A phenylalanine juts from a helix of cofilin, an actin-binding protein, here from the fungal family Gigasporaceae. Beside it runs a greasy stretch of helical surface, bordered by a loop and a short strand. This is the site for a 123-residue nanobody, numbered sequentially along its chain. All structures and outcomes here are computed rather than measured, and real binding may differ.

The target: MYKYILYKFSDDKTHFIIDKAVETTASDENDGTNYKKSYEKFYAEITIKKVPYFAVYDFDYEKLGEGHRKKIIFISWIPANADILNKFLSAASKQILVTKLDVSFQIQGIEAKDIVFETVLDKVRKLK

The starting nanobody: QVQLQESGGGLVQAGSSLRLACAATGSTIIFDFMGWYRQAPGKQRGMVAIITADGRTNYADSVKGRFTISRDNAKNTVYLQMNSLKPEDTATYYCHAWNVGIGSENSSDHNYWGQGTQVTVSS

A model of the two together, with the target as the first chain:
Amino acid sequence: MYKYILYKFSDDKTHFIIDKAVETTASDENDGTNYKKSYEKFYAEITIKKVPYFAVYDFDYEKLGEGHRKKIIFISWIPANADILNKFLSAASKQILVTKLDVSFQIQGIEAKDIVFETVLDKVRKLK
Amino acid sequence: QVQLQESGGGLVQAGSSLRLACAATGSTIIFDFMGWYRQAPGKQRGMVAIITADGRTNYADSVKGRFTISRDNAKNTVYLQMNSLKPEDTATYYCHAWNVGIGSENSSDHNYWGQGTQVTVSS
Repeated sequence: MYKYILYKFSDDKTHFIIDKAVETTASDENDGTNYKKSYEKFYAEITIKKVPYFAVYDFDYEKLGEGHRKKIIFISWIPANADILNKFLSAASKQILVTKLDVSFQIQGIEAKDIVFETVLDKVRKLK
Repeated sequence: QVQLQESGGGLVQAGSSLRLACAATGSTIIFDFMGWYRQAPGKQRGMVAIITADGRTNYADSVKGRFTISRDNAKNTVYLQMNSLKPEDTATYYCHAWNVGIGSENSSDHNYWGQGTQVTVSS
């Protein structure tokens, strides 16, 4: 149903809210060329955020010799220049939220290069 | 039902110390976060100190070095030791406890507030 969901803190910083939920499209599911293109739309959106965000992303990839695979991944975007309280709350909440969302695979981004498609792909392909 | 009960507020002279306590009753759950917020007349409620279940802390700049937050998970209680009090610390101090969850922008299902205790610091 959804390709990805973005979460951020409420304005009073007492809980997370769904900021955006993006539905899967037919082009998201076509072939390996589209997998990277779809991810890069998400990547461009999240990496411009000035405050911490969390995302659950339905990641499509090709596994050599086995074909198409999907993995639900948790991405934390905690930019280095976010305010100190926001970074503290986000870091302290990350593992708790991962557990509540039942997503075992997580990647943290402090800067954009930490979560480029190729980095995520390499980490996902190392899963057995 | 969870209730937060503050104690330890009062009127003191500048330079004095106070210790606030806040006990959570009606639950044995250890909260992910407990903390202290304060609100002076005409101002917005602001964070003073927050402590996690495993003891990590964060303080407002205006209180660093003077205030210390601590908690006793067995008693489900959070404390605020306030040293070197200044008139600018005068406010109603509120206890806050919450668990990480997902809700709407206006949801209060994931957090609890005390009724507040007055701290007044005279010059």

That phenylalanine is the target's F88, and the binder's CDR2 loop rests against it. CDR1 meets the same helical face, while CDR3 reaches across to form backbone hydrogen bonds with the target's F16. Each mutant is made from the running best, initially the starting design.

The first mutant is T52->M + T57->S + G101->Q. Both threonines graze the target's F88, and the glycine bonds to its F16 backbone. According to the prediction, this variant binds worse than the running best. M52 settles against cofilin's F88 and A92, but both backbone bonds to F16 vanish, which may outweigh that gain.

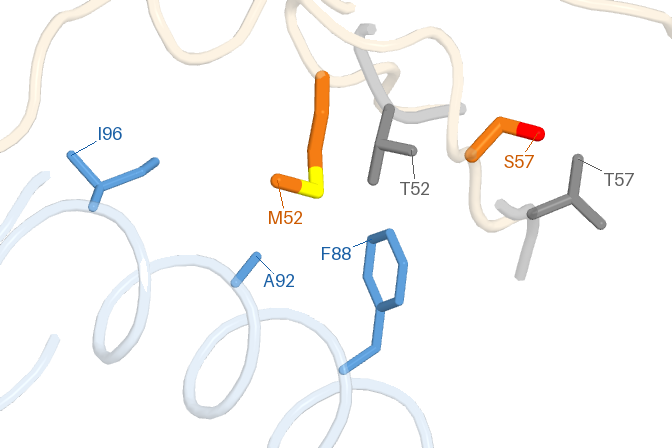
T52->M and T57->S near target F88, A92 and I96, with old side chains gray, new ones orange and target residues blue. Only one of the repeated predictions is pictured each time, with dashes for its possible hydrogen bonds; the discussion ignores those that don't recur across predictions.

R56->S shortens an arginine lying against the target's F88 and A92. Predicted binding is about the same. Serine only brushes F88, so the long side chain seems dispensable here. The running best keeps its arginine.

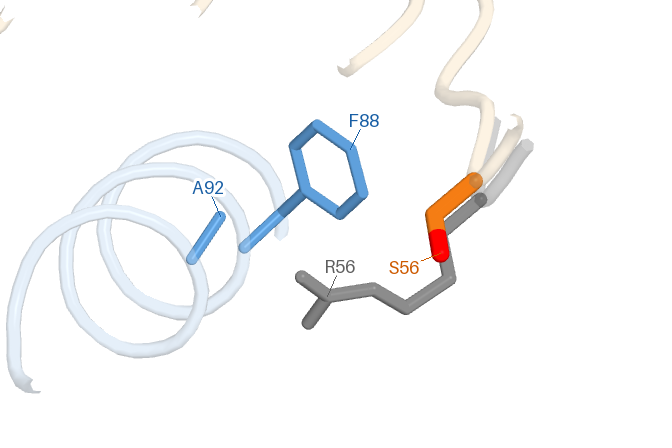
R56->S beside target F88 and A92.

F33->I replaces the CDR1 ring covering cofilin's L89 and A92. Introducing it lowers the modelled affinity. Isoleucine just skims the target's L89 and S93, suggesting that hydrophobicity without the ring's reach is insufficient.

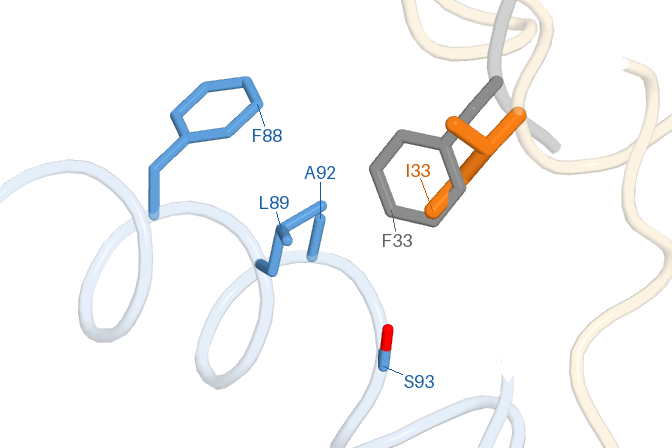
F33->I near target L89, A92 and S93.

In D32->V + V100->Q + N111->V, the aspartate touches the target's I96, the valine nestles among its F16, S93, I96 and L97, and the asparagine meets its T14. The computed verdict is weaker binding. The pose shifts, and none of the new residues holds a steady contact. A polar glutamine in a largely greasy pocket is one plausible cause.

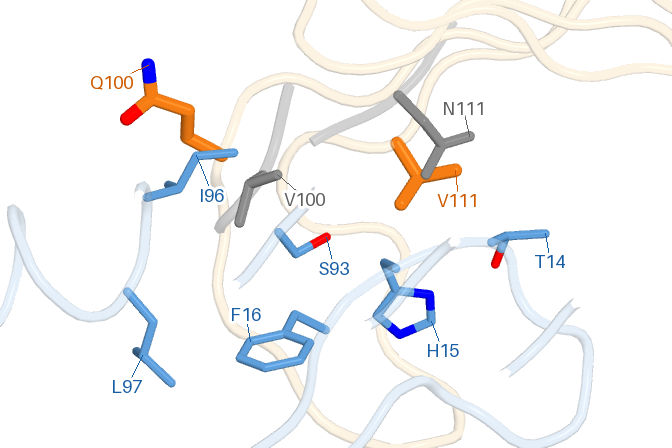
V100->Q and N111->V with target T14, F16, I96 and L97.

F33->T returns to the ring over cofilin's L89 and A92. Under this mutation, the interface is expected to weaken. The binder cannot be placed reliably, so there are no contacts to read, though both substitutions point to a need for the larger side chain.

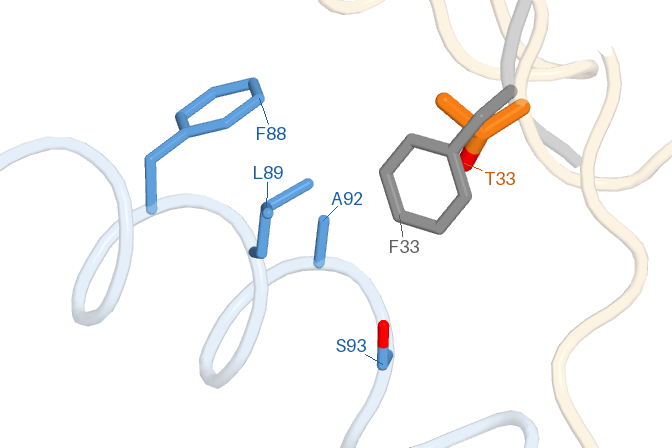
F33->T near target L89 and A92.

R56->S + S104->P + E105->Y changes the arginine on the target's F88 and two residues that hydrogen-bond to its H15 and D11. Introducing them is predicted to leave binding roughly intact, and they are not kept. Both bonds go, while the binder's D32 gains a salt bridge to cofilin's K100, so losses and gains may cancel.

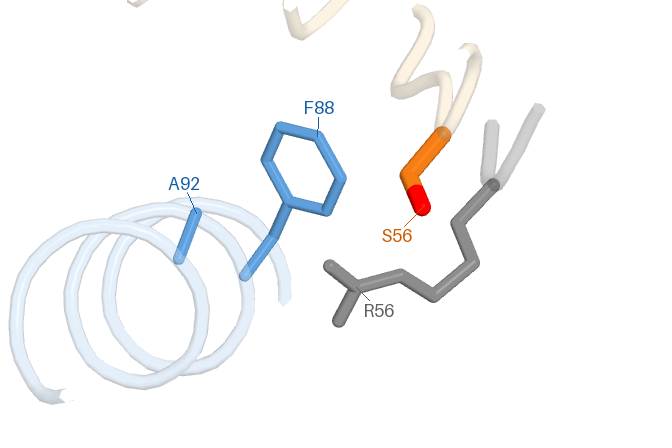
R56->S with target F88 and A92.

Next comes I50->V + R56->K + N111->L. The isoleucine lightly touches the target's L85, F88 and L89, the arginine lies on F88 and A92, and the asparagine on T14. The prediction has this variant binding worse. V50 and K56 meet cofilin's F88 and L111 finds its H15, but CDR3 loses other packing and one backbone bond to F16, a possible source of the drop.

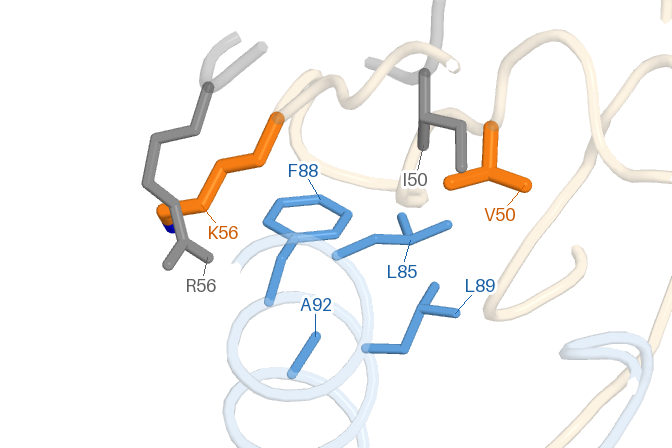
I50->V and R56->K near target L85, F88, L89 and A92.

W98->F + V100->A + E105->W alters the tryptophan on cofilin's T14, the pocket valine and the glutamate by its D11. In this mutant, predicted binding is greatly diminished. No trustworthy pose emerges. Alanine may underfill the pocket, but the three effects cannot be separated.

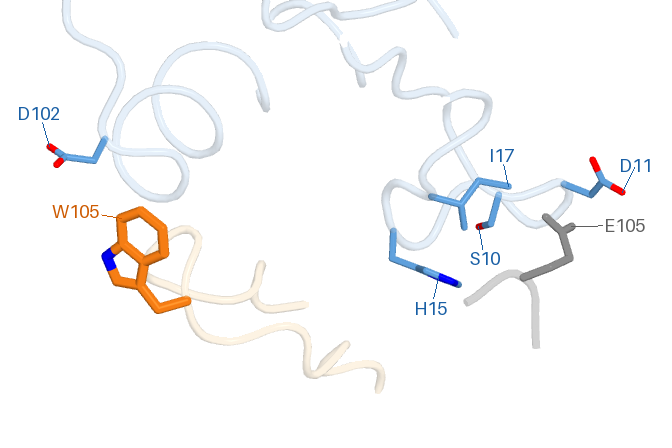
E105->W laid onto the earlier pose, near target S10, D11 and H15.

D32->S + T57->V + V100->Y changes the contact with the target's I96, a glancing contact with its F88, and the pocket valine. These mutations lower the expected affinity. Y100 touches many target residues, including F9 and K13 through F16, but loses L97 and the backbone bond to K100. Fit may matter more than breadth of contact.

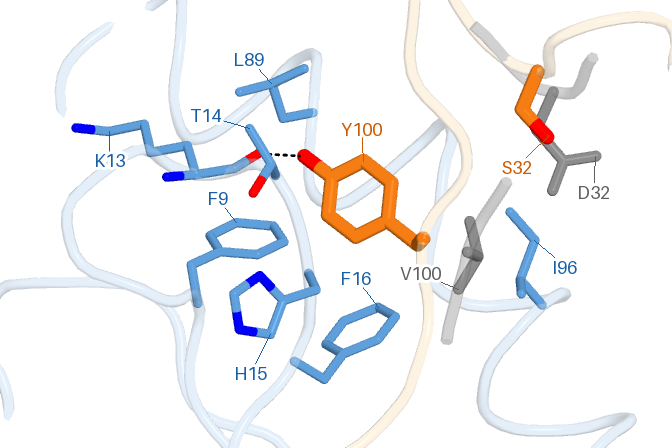
V100->Y and D32->S among target F9, K13, F16 and I96.

E105->V removes a glutamate that bonds to the backbone of the target's D11 while sitting near its negative charge. The computed call is improved binding, and this becomes the running best. V105 makes no lasting contact, but the binder's D32 pairs with cofilin's K100, and R56 bonds to its Q95. Relief of charge repulsion is a reasonable explanation, as are those new bonds.

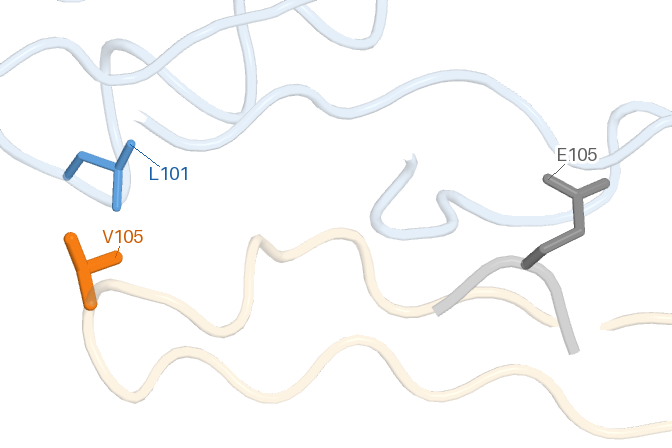
E105->V with target L101, the old binder laid onto the new pose.

T52->Y enlarges a threonine that only skirts the target's F88 and A92. The modelled interface becomes far weaker. Without a dependable pose the cause is uncertain, although there may be no room for a ring here.

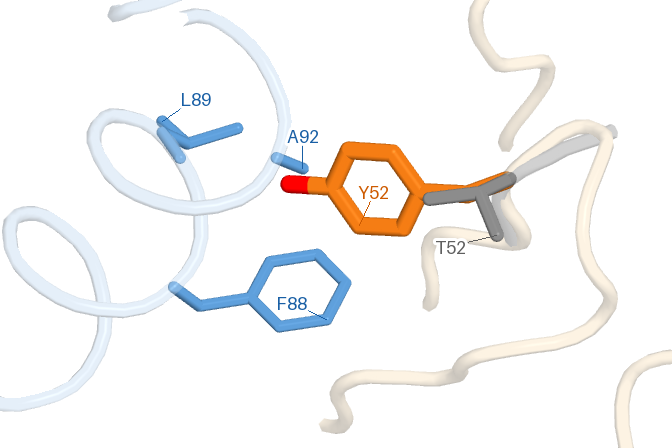
T52->Y laid onto the earlier pose, beside target F88, L89 and A92.

R56->G + W98->L + V100->A trims the arginine on cofilin's F88 and Q95, the tryptophan now against its F9 and T14 through F16, and the pocket valine. Introducing these is predicted to lower binding sharply. The binder again finds no convincing position, as happened earlier when its W98 and V100 shrank together, hinting that at least one anchors CDR3.

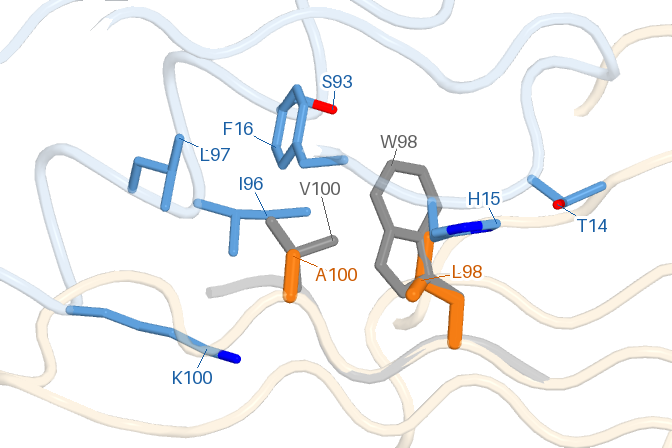
W98->L and V100->A laid onto the earlier pose, near target T14, F16, I96 and L97.

R56->I changes only the arginine contacting the target's F88 and Q95. According to the prediction, the variant binds worse. Isoleucine keeps F88 but cannot bond to Q95, and the binder's N99 loses a bond to cofilin's K100. The Q95 bond was absent when serine was tolerated here, which may explain the difference.

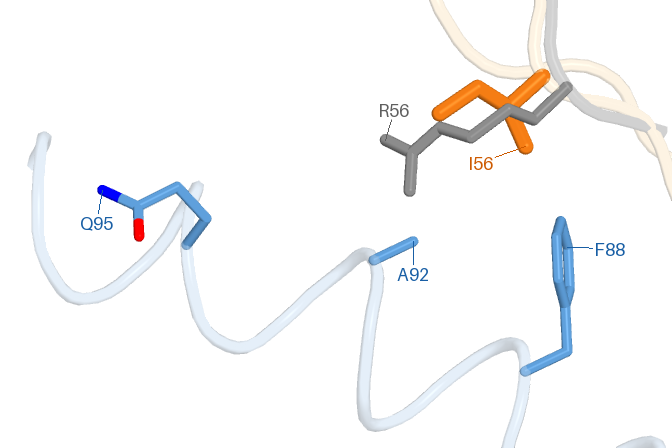
R56->I beside target F88, A92 and Q95.

N58->L + V105->E + N111->S replaces asparagines on the target's F88 and H15 and restores glutamate where valine had no steady partner. Predicted binding is enhanced, and all three mutations are carried forward. In a shifted pose, L58 spans cofilin's I84, L85 and F88, S111 meets its T14, and both backbone bonds to F16 are in place. Leucine suits that oily patch, though its contribution is not isolated. The binder's E105 is back beside the target's D11, so that like charge is evidently tolerable.

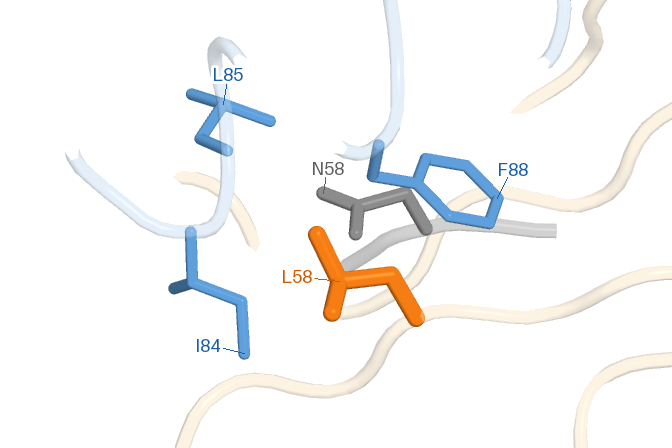
N58->L with target I84, L85 and F88.

G101->V adds a side chain to the glycine bonded to cofilin's F16 backbone. It raises the modelled affinity and joins the running best. Valine keeps the bond and leans on the target's H15, while the binder's H110 gains a hydrogen bond to T14. Unlike the glutamine tried earlier alongside other mutations, valine branches near the backbone, which may favor a strand-like shape.

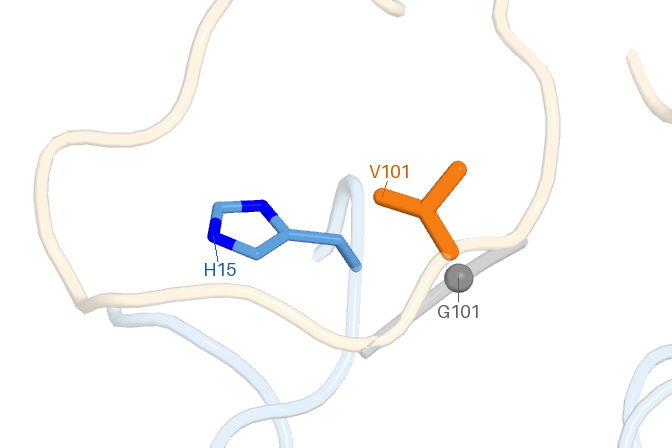
G101->V next to target H15.

I50->Y swaps an isoleucine now pressed against the target's F88. The computed verdict is much weaker binding. Tyrosine lies on cofilin's L85 instead, the binder's R56 leaves F88, and V101 loses its contact with the target's H15. The ring probably crowds a close-fitting surface.

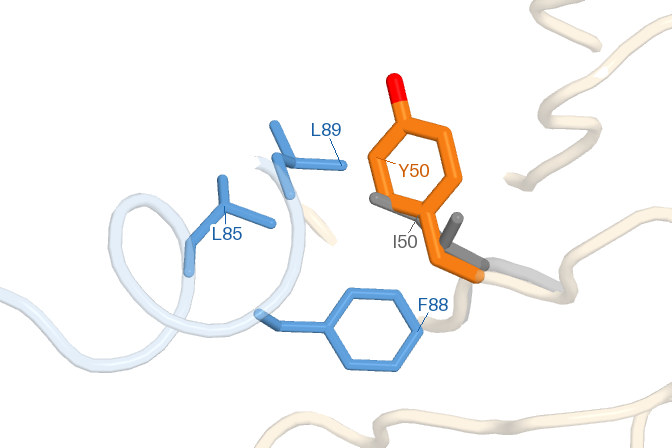
I50->Y near target L85, F88 and L89.

L58->F + V100->L + H110->Y enlarges the leucine on the oily patch, the pocket valine, and a histidine bonded to cofilin's T14 and H15. The interface is expected to become far weaker. F58 and L100 keep the same partners, but Y110 loses its hold, and neighboring CDR3 contacts loosen. The missing histidine bonds are a likely contributor, though extra bulk could also matter.

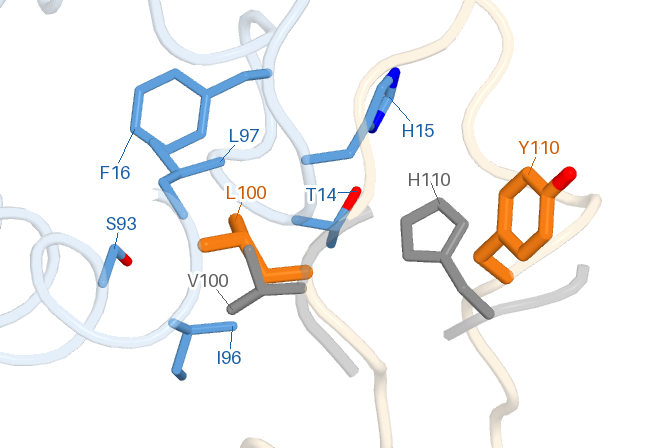
V100->L and H110->Y with target T14, H15, F16 and I96.

The best design overall carries N58->L + G101->V + N111->S and is predicted to bind far better than the start, with a confidently modelled interface.

Its sequence: QVQLQESGGGLVQAGSSLRLACAATGSTIIFDFMGWYRQAPGKQRGMVAIITADGRTLYADSVKGRFTISRDNAKNTVYLQMNSLKPEDTATYYCHAWNVVIGSENSSDHSYWGQGTQVTVSS

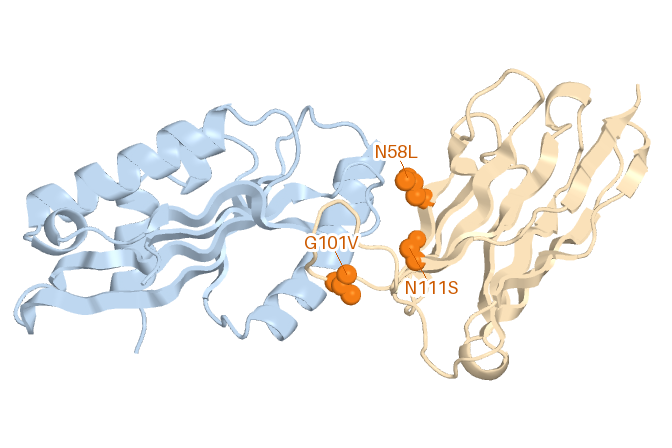
The final complex, with the target pale blue, the binder pale orange and side chains that differ from the start as orange spheres.

The predictions favor a binder that covers cofilin's helical face with well-sized hydrophobic side chains: a ring at 33 over the target's L89 and A92, leucine at 58 across its I84, L85 and F88, and valine at 100 in the pocket by its F16. Along the target's T14 to F16, they favor backbone pairing from binder positions 101 and 103, with valine at 101, and probably tryptophan at 98 and a hydrogen-bonding histidine at 110. The evidence for 33 and 101 comes from single mutations, whereas that for 58, 98, 100 and 110 comes from combinations. The changes to avoid in the binder are tyrosine at 50 or 52, isoleucine at 56, a smaller residue at 33, and shrinking 98 and 100 together.